# A nanobody against a Weissella Nudix protein

## The starting design and its footprint

We began with a 124-residue nanobody, modelled against a Nudix hydrolase domain-containing protein from Weissella. Every structure and binding effect here was computed, and none was measured.

The target sequence: MMVMENYFKALREKIGHDEIIMPGVAGVLFDATRTKVLLEKRGDGEVGWSLVAGMQNLGESSVTTIIREFKEEAGIDVAVTALIGVDSNFHHTFPSGDQAQIPMTLYEVKQTGGELRADGDETLSLEFVPLADNPKMYNIQHQLVIDQLQRRAPYGWFF

The starting nanobody: QVKLEESGGGLVQAGGSLRLSCAASERIPFQLATAWFRQAPGAEREFVAVIITRDGSTYYADSVKGRFTISRDNAKVTVYLQMNNLKREDTAVYFCAVGYNSPYPSNPAQYFYWGQGTQVTVSS

Predicted starting complex, target first:
Amino acid sequence: MMVMENYFKALREKIGHDEIIMPGVAGVLFDATRTKVLLEKRGDGEVGWSLVAGMQNLGESSVTTIIREFKEEAGIDVAVTALIGVDSNFHHTFPSGDQAQIPMTLYEVKQTGGELRADGDETLSLEFVPLADNPKMYNIQHQLVIDQLQRRAPYGWFF
Amino acid sequence: QVKLEESGGGLVQAGGSLRLSCAASERIPFQLATAWFRQAPGAEREFVAVIITRDGSTYYADSVKGRFTISRDNAKVTVYLQMNNLKREDTAVYFCAVGYNSPYPSNPAQYFYWGQGTQVTVSS
């Protein structure tokens, strides 16, 4: 809720743009055939698809984070069904100039409730995109997930 | 997405030279690095050399320093390993790999795209 957003804002007020480690979480929701994955299209200037993902806030587990992110971004309740992998050495500079190394925990999820809907407010659209379409992801961290899914890499991979 | 293909391996006499190439299917992102590893029969994969995409910095295993040179083309899609003064212990399958830039480049766990390898055999 508001406390989660305020944590990162307050931290940046103290440290400026310096690089920090910011844990992230992403989730893979397959369609019934397991040939498509739920992706978001960002219309805010970022080119490419994104997994449903977000930063882990102070006081959250990574599981709590991804459940919250699916509710916020896609309007659905989910349960985590598997750990897919960890990708821990991706470095990113945000448009603000803020810098982060983003270790990402990647989960498979299943829908347990709610109705899938894009936020609709500021440019999010949601689609089940075929893995076979080789979707272009907005950064290498998310692209690696698609690549690993396409090659059917056993779960539990780490980088 | 990135596919890697090694070439340039073969049979060479001790003291000779070979140049390996690693062709990538696309430009390597600046966050990443390209490395050579090698594996002799019955051994673990061993780090050889790495080049950092962002700035072209290079690092070498102690066993090859002064004999091997890693380099790249300006398009950053092909990485080379120039191997001079080859020795019998250099005999191995050589693998090209791409992964994150890391202060610990010898750890194969940092690399998530791998080629199929090219055989180098150094005869006495």
């Amino acid at each position: 809720m508001m406390v989660m957003e305020n944590y990162f804002k307050a931290l940046r007020e103290k440290i400026g743009h310096d690089e920090i480690i910011m844990p992230g979480v992403a989730g893979v929701l397959f369609d019934a055939t397991r040939t498509k994955v739920l992706l978001e299209k960002r219309g805010d200037g970022e080119v490419g698809w994104s997994l449903v993902a977000g930063m882990q806030n102070l006081g959250e587990s990574s599981v709590t984070t991804i459940i919250r992110e699916f509710k916020e971004e896609a309007g659905i309740d989910v349960a985590v069904t598997a750990l897919i992998g960890v990708d821990s050495n991706f470095h990113h500079t945000f448009p603000s100039g803020d810098q982060a190394q983003i270790p990402m925990t990647l989960y498979e999820v299943k829908q347990t409730g709610g109705e899938l809907r894009a936020d609709g407010d500021e440019t999010l659209s949601l689609e089940f995109v075929p893995l076979a379409d080789n979707p272009k992801m907005y950064n290498i961290q998310h692209q690696l997930v698609i690549d690993q899914l396409q090659r059917r890499a056993p779960y539990g991979w780490f980088f | 997405q990135v596919k890697l293909e090694e070439s340039g391996g073969g049979l060479v006499q001790a003291g000779g030279s070979l140049r390996l190439s690693c062709a990538a299917s696309e430009r390597i992102p600046f966050q990443l690095a390209t490395a050579w590893f090698r594996q002799a029969p019955g051994a673990e994969r061993e780090f050889v050399a790495v080049i950092i995409t962002r700035d072209g910095s290079t690092y070498y295993a102690d066993s090859v320093k002064g004999r091997f040179t890693i380099s790249r083309d300006n398009a950053k899609v092909t990485v080379y390993l120039q191997m001079n003064n080859l020795k019998r212990e250099d005999t191995a399958v050589y693998f090209c790999a791409v992964g994150y830039n890391s202060p610990y480049p010898s750890n194969p766990a940092q690399y998530f795209y791998w080629g199929q390898g090219t055989q180098v055999t150094v005869s006495s």

With each chain numbered sequentially, rather than by an antibody scheme, here is how they met. CDR3 supplied most of the interface. The binder's Tyr100 lay against the target's Asp87, Asn89 and Phe90 and hydrogen-bonded to Asp87, while the backbone of its neighbour Asn101 bonded to Asn89. Further along the loop, Phe112 rested on the target's Leu144 and Phe159, and Tyr113 met Leu144 and Asp147, hydrogen-bonding to the latter. Elsewhere, Leu32 of CDR1 touched the target's Ile140, and framework Gln1 reached Asp147.

Each design was built on the best one so far, the baseline, and compared with it.

## CDR3 across the target's strands and helix

Introduced into this binder, Ala109→Trp/Phe112→Met was a predicted improvement for binding. Met112 kept the phenylalanine's contacts with the target's Leu144 and Phe159 and added a backbone hydrogen bond to Arg151. Trp109, like the alanine, only grazed the target's Phe158 and Phe159, while CDR1's Pro29 and Gln31 settled against Ile140. Flexible methionine may have let the nanobody seat better, though neither substitution was tested alone. Both entered the baseline.

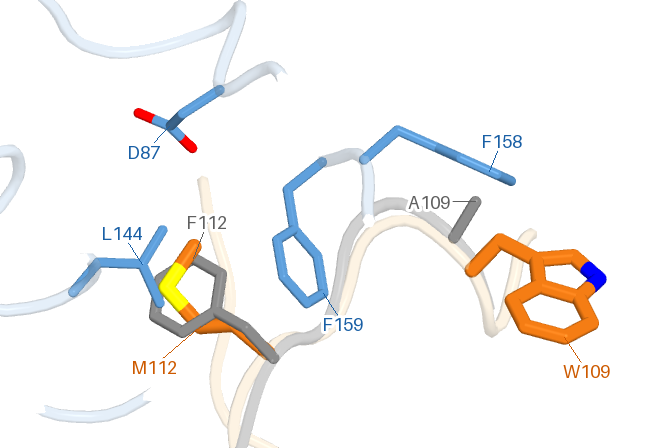
Phe112→Met/Ala109→Trp, with old side chains gray, new ones orange, and the target's Asp87, Leu144, Phe158 and Phe159 blue. Throughout, dashed lines are the polar contacts of just the one model drawn; the text counts only contacts that most of the models share.

Once Ser102→Asp was in the sequence, predicted affinity was higher. The serine had made no lasting contact, and the aspartate merely brushed the target's Asn89. A carboxylate can accept a hydrogen bond from an amide, but so light a touch did not really explain the gain. Asp102 was carried forward.

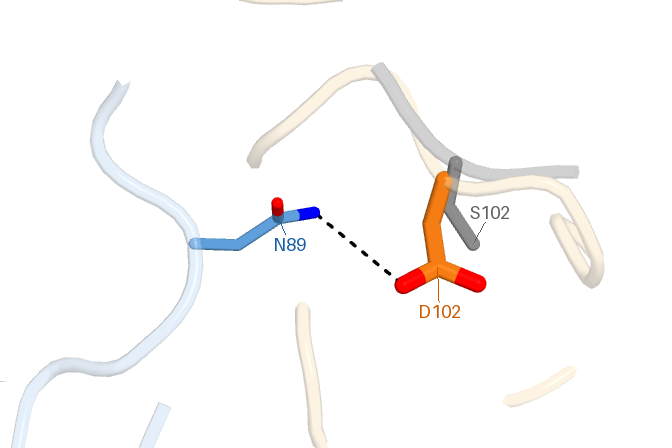
Ser102→Asp beside the target's Asn89.

There was reason to expect that Tyr100→Thr/Met112→Ile/Tyr113→Lys made binding much weaker. The nanobody could no longer be placed reliably on the target. It had lost the tyrosines that bonded to the target's Asp87 and Asp147, along with the methionine on Leu144 and Phe159. Lysine can pair with aspartate, but that possibility did not rescue the combination, and the baseline stood.

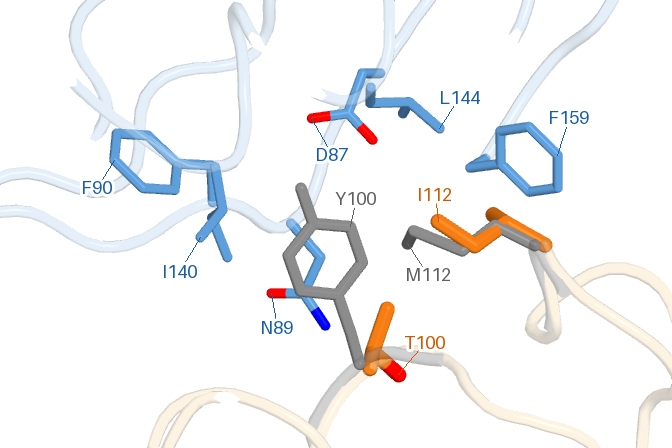
Met112→Ile and Tyr100→Thr, overlaid on the earlier pose, with the target's Asp87, Asn89, Phe90, Leu144 and Phe159.

In the Gln110→Trp/Met112→Val variant, the binder's modelled hold on the target was far weaker, and no trustworthy arrangement emerged. Gln110 had only skimmed the target's Phe159, whereas Met112 had sat against both Phe159 and Leu144. Valine may have been too short to reach them, or tryptophan too bulky for its place. Neither was kept.

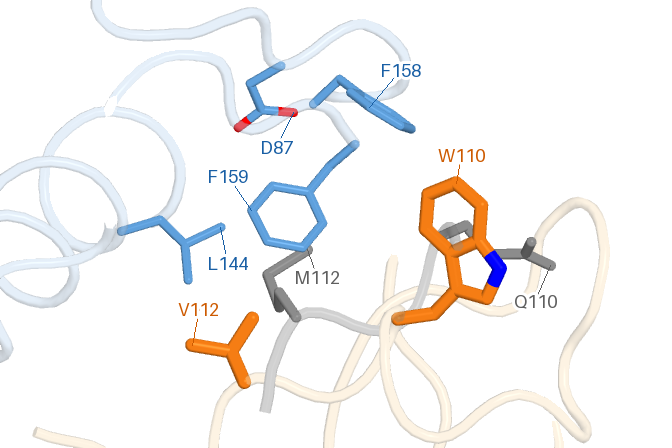
Met112→Val/Gln110→Trp near the target's Asp87, Leu144, Phe158 and Phe159.

As a result of Tyr100→Leu/Asp102→Pro, computed affinity decreased sharply, leaving the complex uncertain. Leucine had no hydroxyl to offer the target's Asp87, and proline could have distorted the backbone next to the binder's Asn101, which had bonded to Asn89. Either might have sufficed, and the pair was dropped.

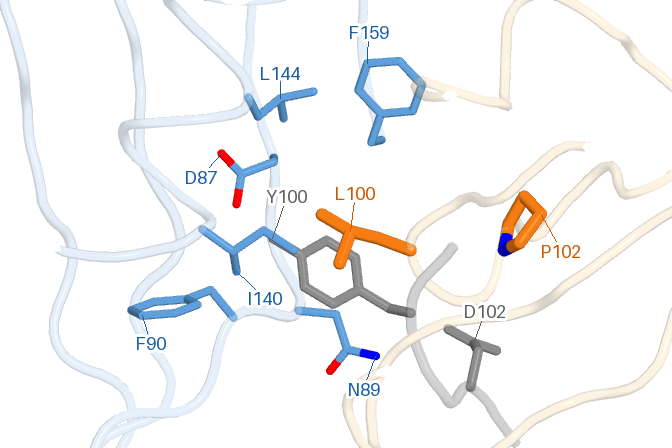
Tyr100→Leu/Asp102→Pro with target residues including Asp87, Asn89 and Phe90.

## The rim of the interface and the neighbouring CDR3 contacts

For Tyr111→Phe, predicted binding to the target was lower. Both rings made only glancing contact with the target's Phe159, and the binder's Tyr100 actually gained contact there. The contacts therefore did not explain the loss, although the missing hydroxyl may have helped to shape CDR3. Tyr111 stayed.

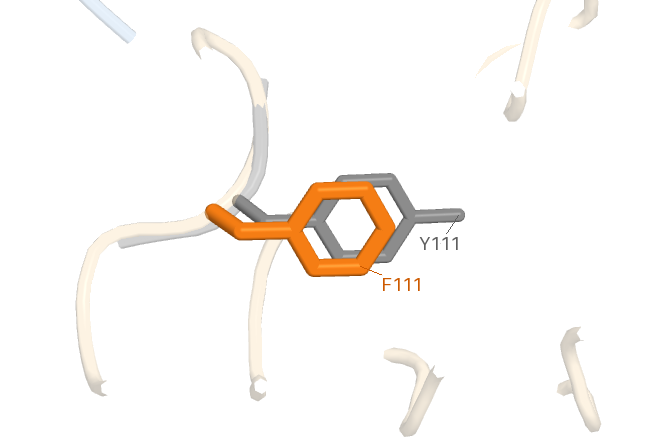
Tyr111→Phe, with no target residue near enough to draw.

Introduced into the baseline, Ile28→Leu was about neutral for modelled binding. Neither side chain at this CDR1 position engaged the target consistently, so exchanging one hydrophobic isomer for another presumably changed little. The baseline kept isoleucine.

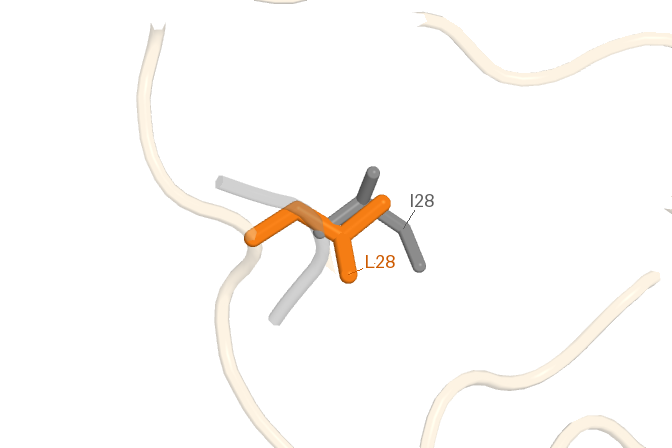
Ile28→Leu, with no target residue within drawing range.

Once Tyr113→His was in place, expected affinity was far lower, and the binder's position became unclear. Tyrosine had both leaned on the target's Asp147 and hydrogen-bonded to it. Histidine is also aromatic and can donate a hydrogen bond, but it is shorter and may not have met the carboxylate in the same way. The baseline was unchanged.

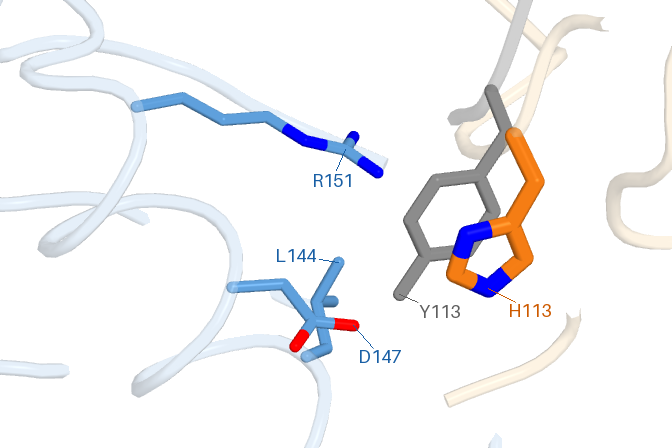
Tyr113→His beside the target's Leu144, Asp147 and Arg151.

There was reason to expect that Tyr111→Asn made binding far weaker. No dependable complex emerged, even though the tyrosine had scarcely reached the target's Phe159. Asparagine is polar but lacks the ring, and it fared worse than phenylalanine, suggesting that the ring helped support the loop. Again Tyr111 stayed.

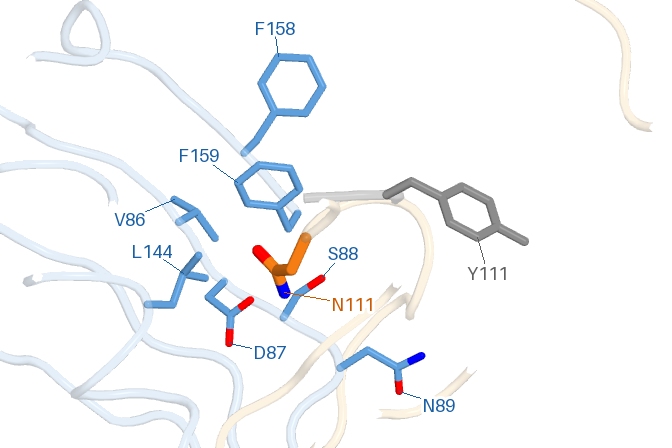
Tyr111→Asn, overlaid on the earlier pose, with target residues including Asp87, Asn89, Phe158 and Phe159.

In the Tyr100→Thr/Asn101→Tyr variant, the predicted hold on the target was much weaker, with no reliable placement. Threonine was probably too small to cover the target's Asp87, Asn89 and Phe90, and a tyrosine one position along did not compensate. Asn101 had bonded to the target through its backbone, so the cost of changing its side chain remained unclear. This design was set aside.

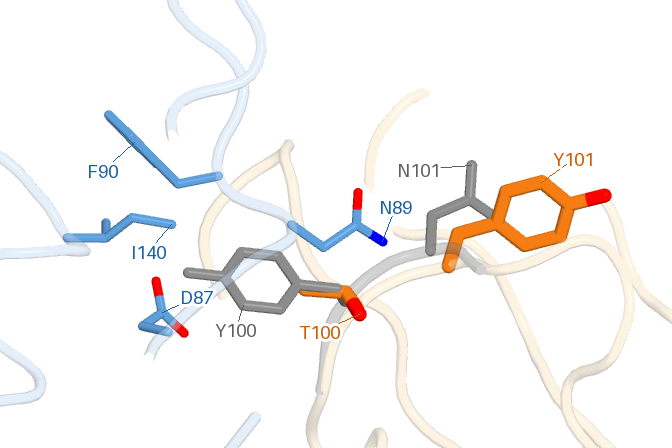
Tyr100→Thr/Asn101→Tyr, overlaid on the earlier pose, with the target's Asp87, Asn89, Phe90 and Ile140.

As a result of Asp102→Met/Met112→Leu, modelled affinity decreased steeply, and the docking became doubtful. The design gave up the previously helpful aspartate near the target's Asn89 and offered a branched side chain to Leu144 and Phe159. That patch may prefer an unbranched chain, but isoleucine, valine and leucine had each arrived with other substitutions, so this remained an inference. The baseline held.

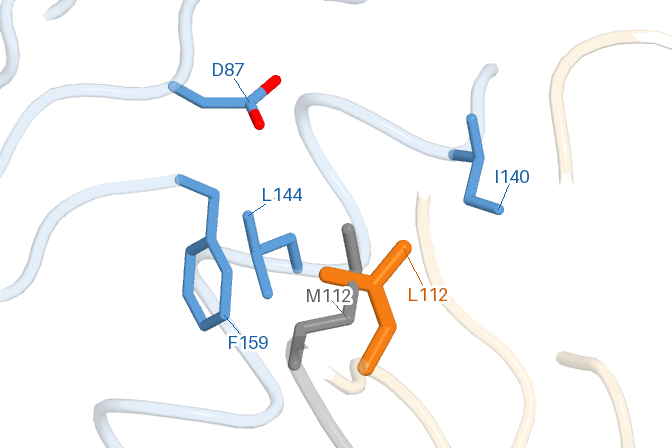
Met112→Leu among the target's Asp87, Ile140, Leu144 and Phe159.

For Tyr111→Met, computed binding was far lower. Here the complex could still be read: methionine brushed the target's Phe159 as tyrosine had, and the binder's Tyr100 gained contact with Phe159. Nothing in those contacts accounted for the drop. Taken together, the replacements suggested that position 111 needed both ring and hydroxyl, and it kept them.

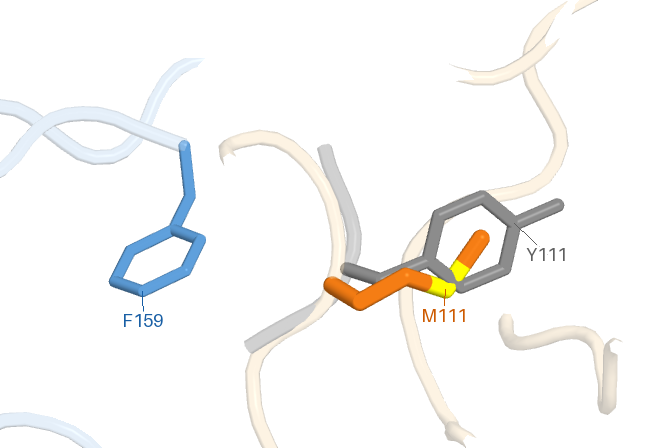
Tyr111→Met beside the target's Phe159.

Introduced together, Asn101→Tyr/Tyr113→Phe was a large predicted setback, and the binder found no convincing position. Phenylalanine preserved the ring at 113 but lacked the hydroxyl for bonding to the target's Asp147. That was a plausible cause, although the bulky tyrosine at 101 could also have been responsible. Neither substitution was retained.

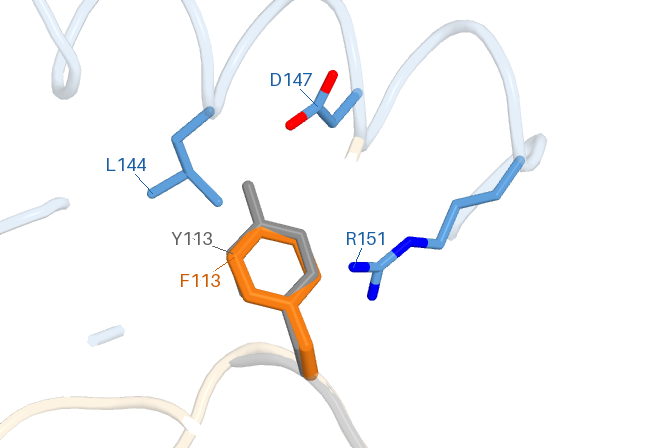
Tyr113→Phe, overlaid on the earlier pose, with the target's Leu144, Asp147 and Arg151.

## CDR1 and the target's Ile140

Once Pro29→Asn/Phe30→Ser/Ser106→Thr was in the sequence, predicted affinity was higher. Asn29 rested on the target's Ile140 as proline had, and positions 30 and 106 had no persistent contact before or after. What changed was the binder's Gln31, which now reached the target's His91. Removing proline and a bulky ring may have let CDR1 rearrange, though no single substitution could be credited. All three joined the baseline.

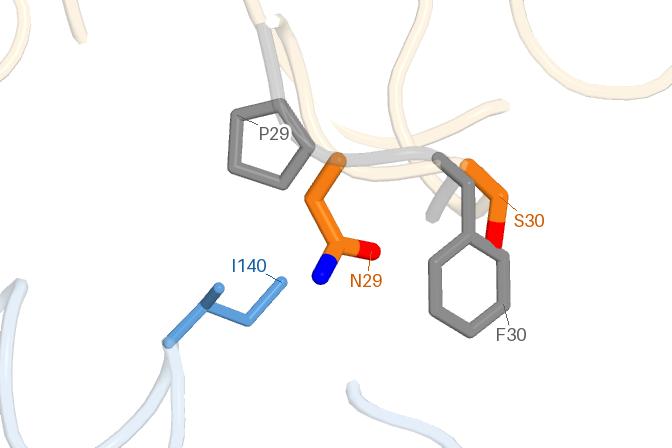
Pro29→Asn and Phe30→Ser near the target's Ile140.

There was reason to expect that Asn29→Leu/Thr106→Gly made binding weaker. Leucine still met the target's Ile140, a natural hydrophobic partner, but the binder's Gln31 lost contact with both His91 and Ile140. Position 106 still had no regular partner, although glycine might have loosened CDR3. The cost seemed to lie in how the loops sat, and the baseline remained.

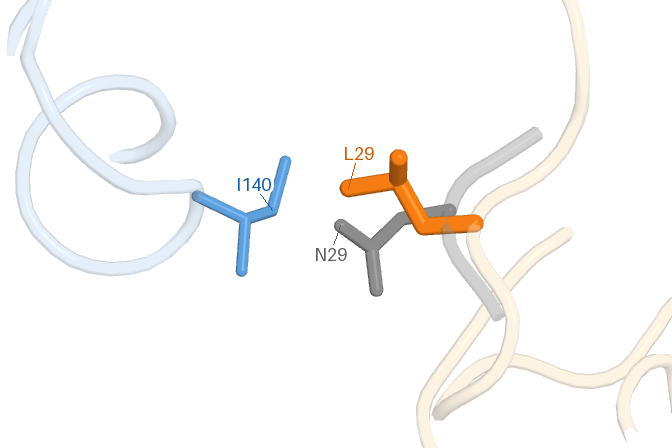
Asn29→Leu beside the target's Ile140.

## CDR3 and the target's Asp87

In the Tyr100→Phe variant, the binder's modelled hold on the target was far weaker. The ring still lay against the target's Asp87, Asn89 and Phe90, and even reached Phe159, but the hydrogen bond to Asp87 was gone. Since only a hydroxyl had been removed, the likely reading was that this carboxylate needed a polar partner, which extra hydrophobic contact could not replace. Tyr100 stayed.

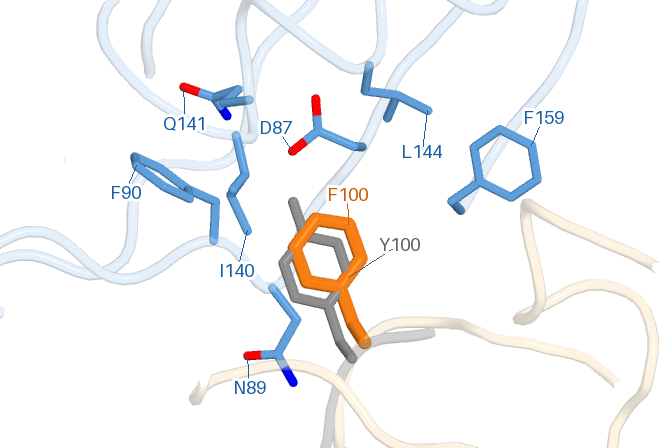
Tyr100→Phe with target residues including Asp87, Asn89, Phe90 and Phe159.

## The interface as a whole

The best design carried Pro29→Asn/Phe30→Ser/Ser102→Asp/Ser106→Thr/Ala109→Trp/Phe112→Met. It was predicted to bind far better than the starting nanobody, with a confidently modelled interface.

Its sequence: QVKLEESGGGLVQAGGSLRLSCAASERINSQLATAWFRQAPGAEREFVAVIITRDGSTYYADSVKGRFTISRDNAKVTVYLQMNNLKREDTAVYFCAVGYNDPYPTNPWQYMYWGQGTQVTVSS

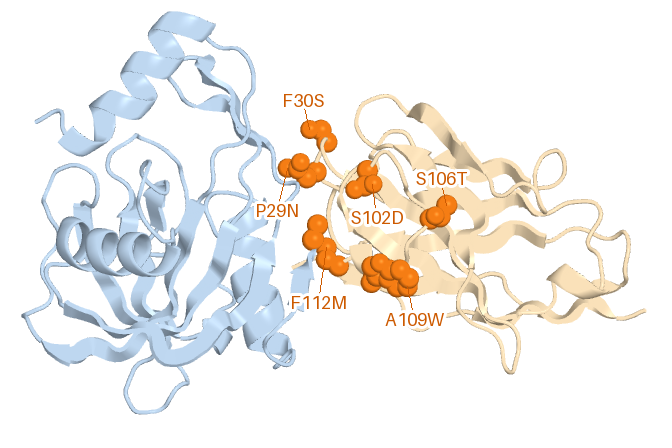
The final complex, with the target pale blue, the binder pale orange, and side chains that differ from the start as orange spheres.

So what did this target want? The predictions favored a binder tyrosine at each of two target aspartates, Tyr100 at Asp87 and Tyr113 at Asp147, each supplying a ring and a hydrogen bond. The binder's Asn101 added a backbone bond to Asn89. For the target's hydrophobic Leu144 and Phe159, they favored flexible Met112, which had arrived with Trp109. Its backbone bond to Arg151 was absent from the final interface.

In CDR1, they favored a loop that gathered Asn29, Gln31 and Leu32 around the target's Ile140, with polar Gln31 also lying against Phe90 and His91 and bonding to the His91 backbone. At the binder's rim, they preferred Asp102 to serine, and Tyr111 to every replacement tried, despite how little either touched.

The predictions argued against removing the hydroxyl at 100, shortening the side chain at 113, or treating 111 as free to vary. More tentatively, because those substitutions came in combinations, they argued against branched side chains at 112, tyrosine at 101, and changes that drew Gln31 away from the target.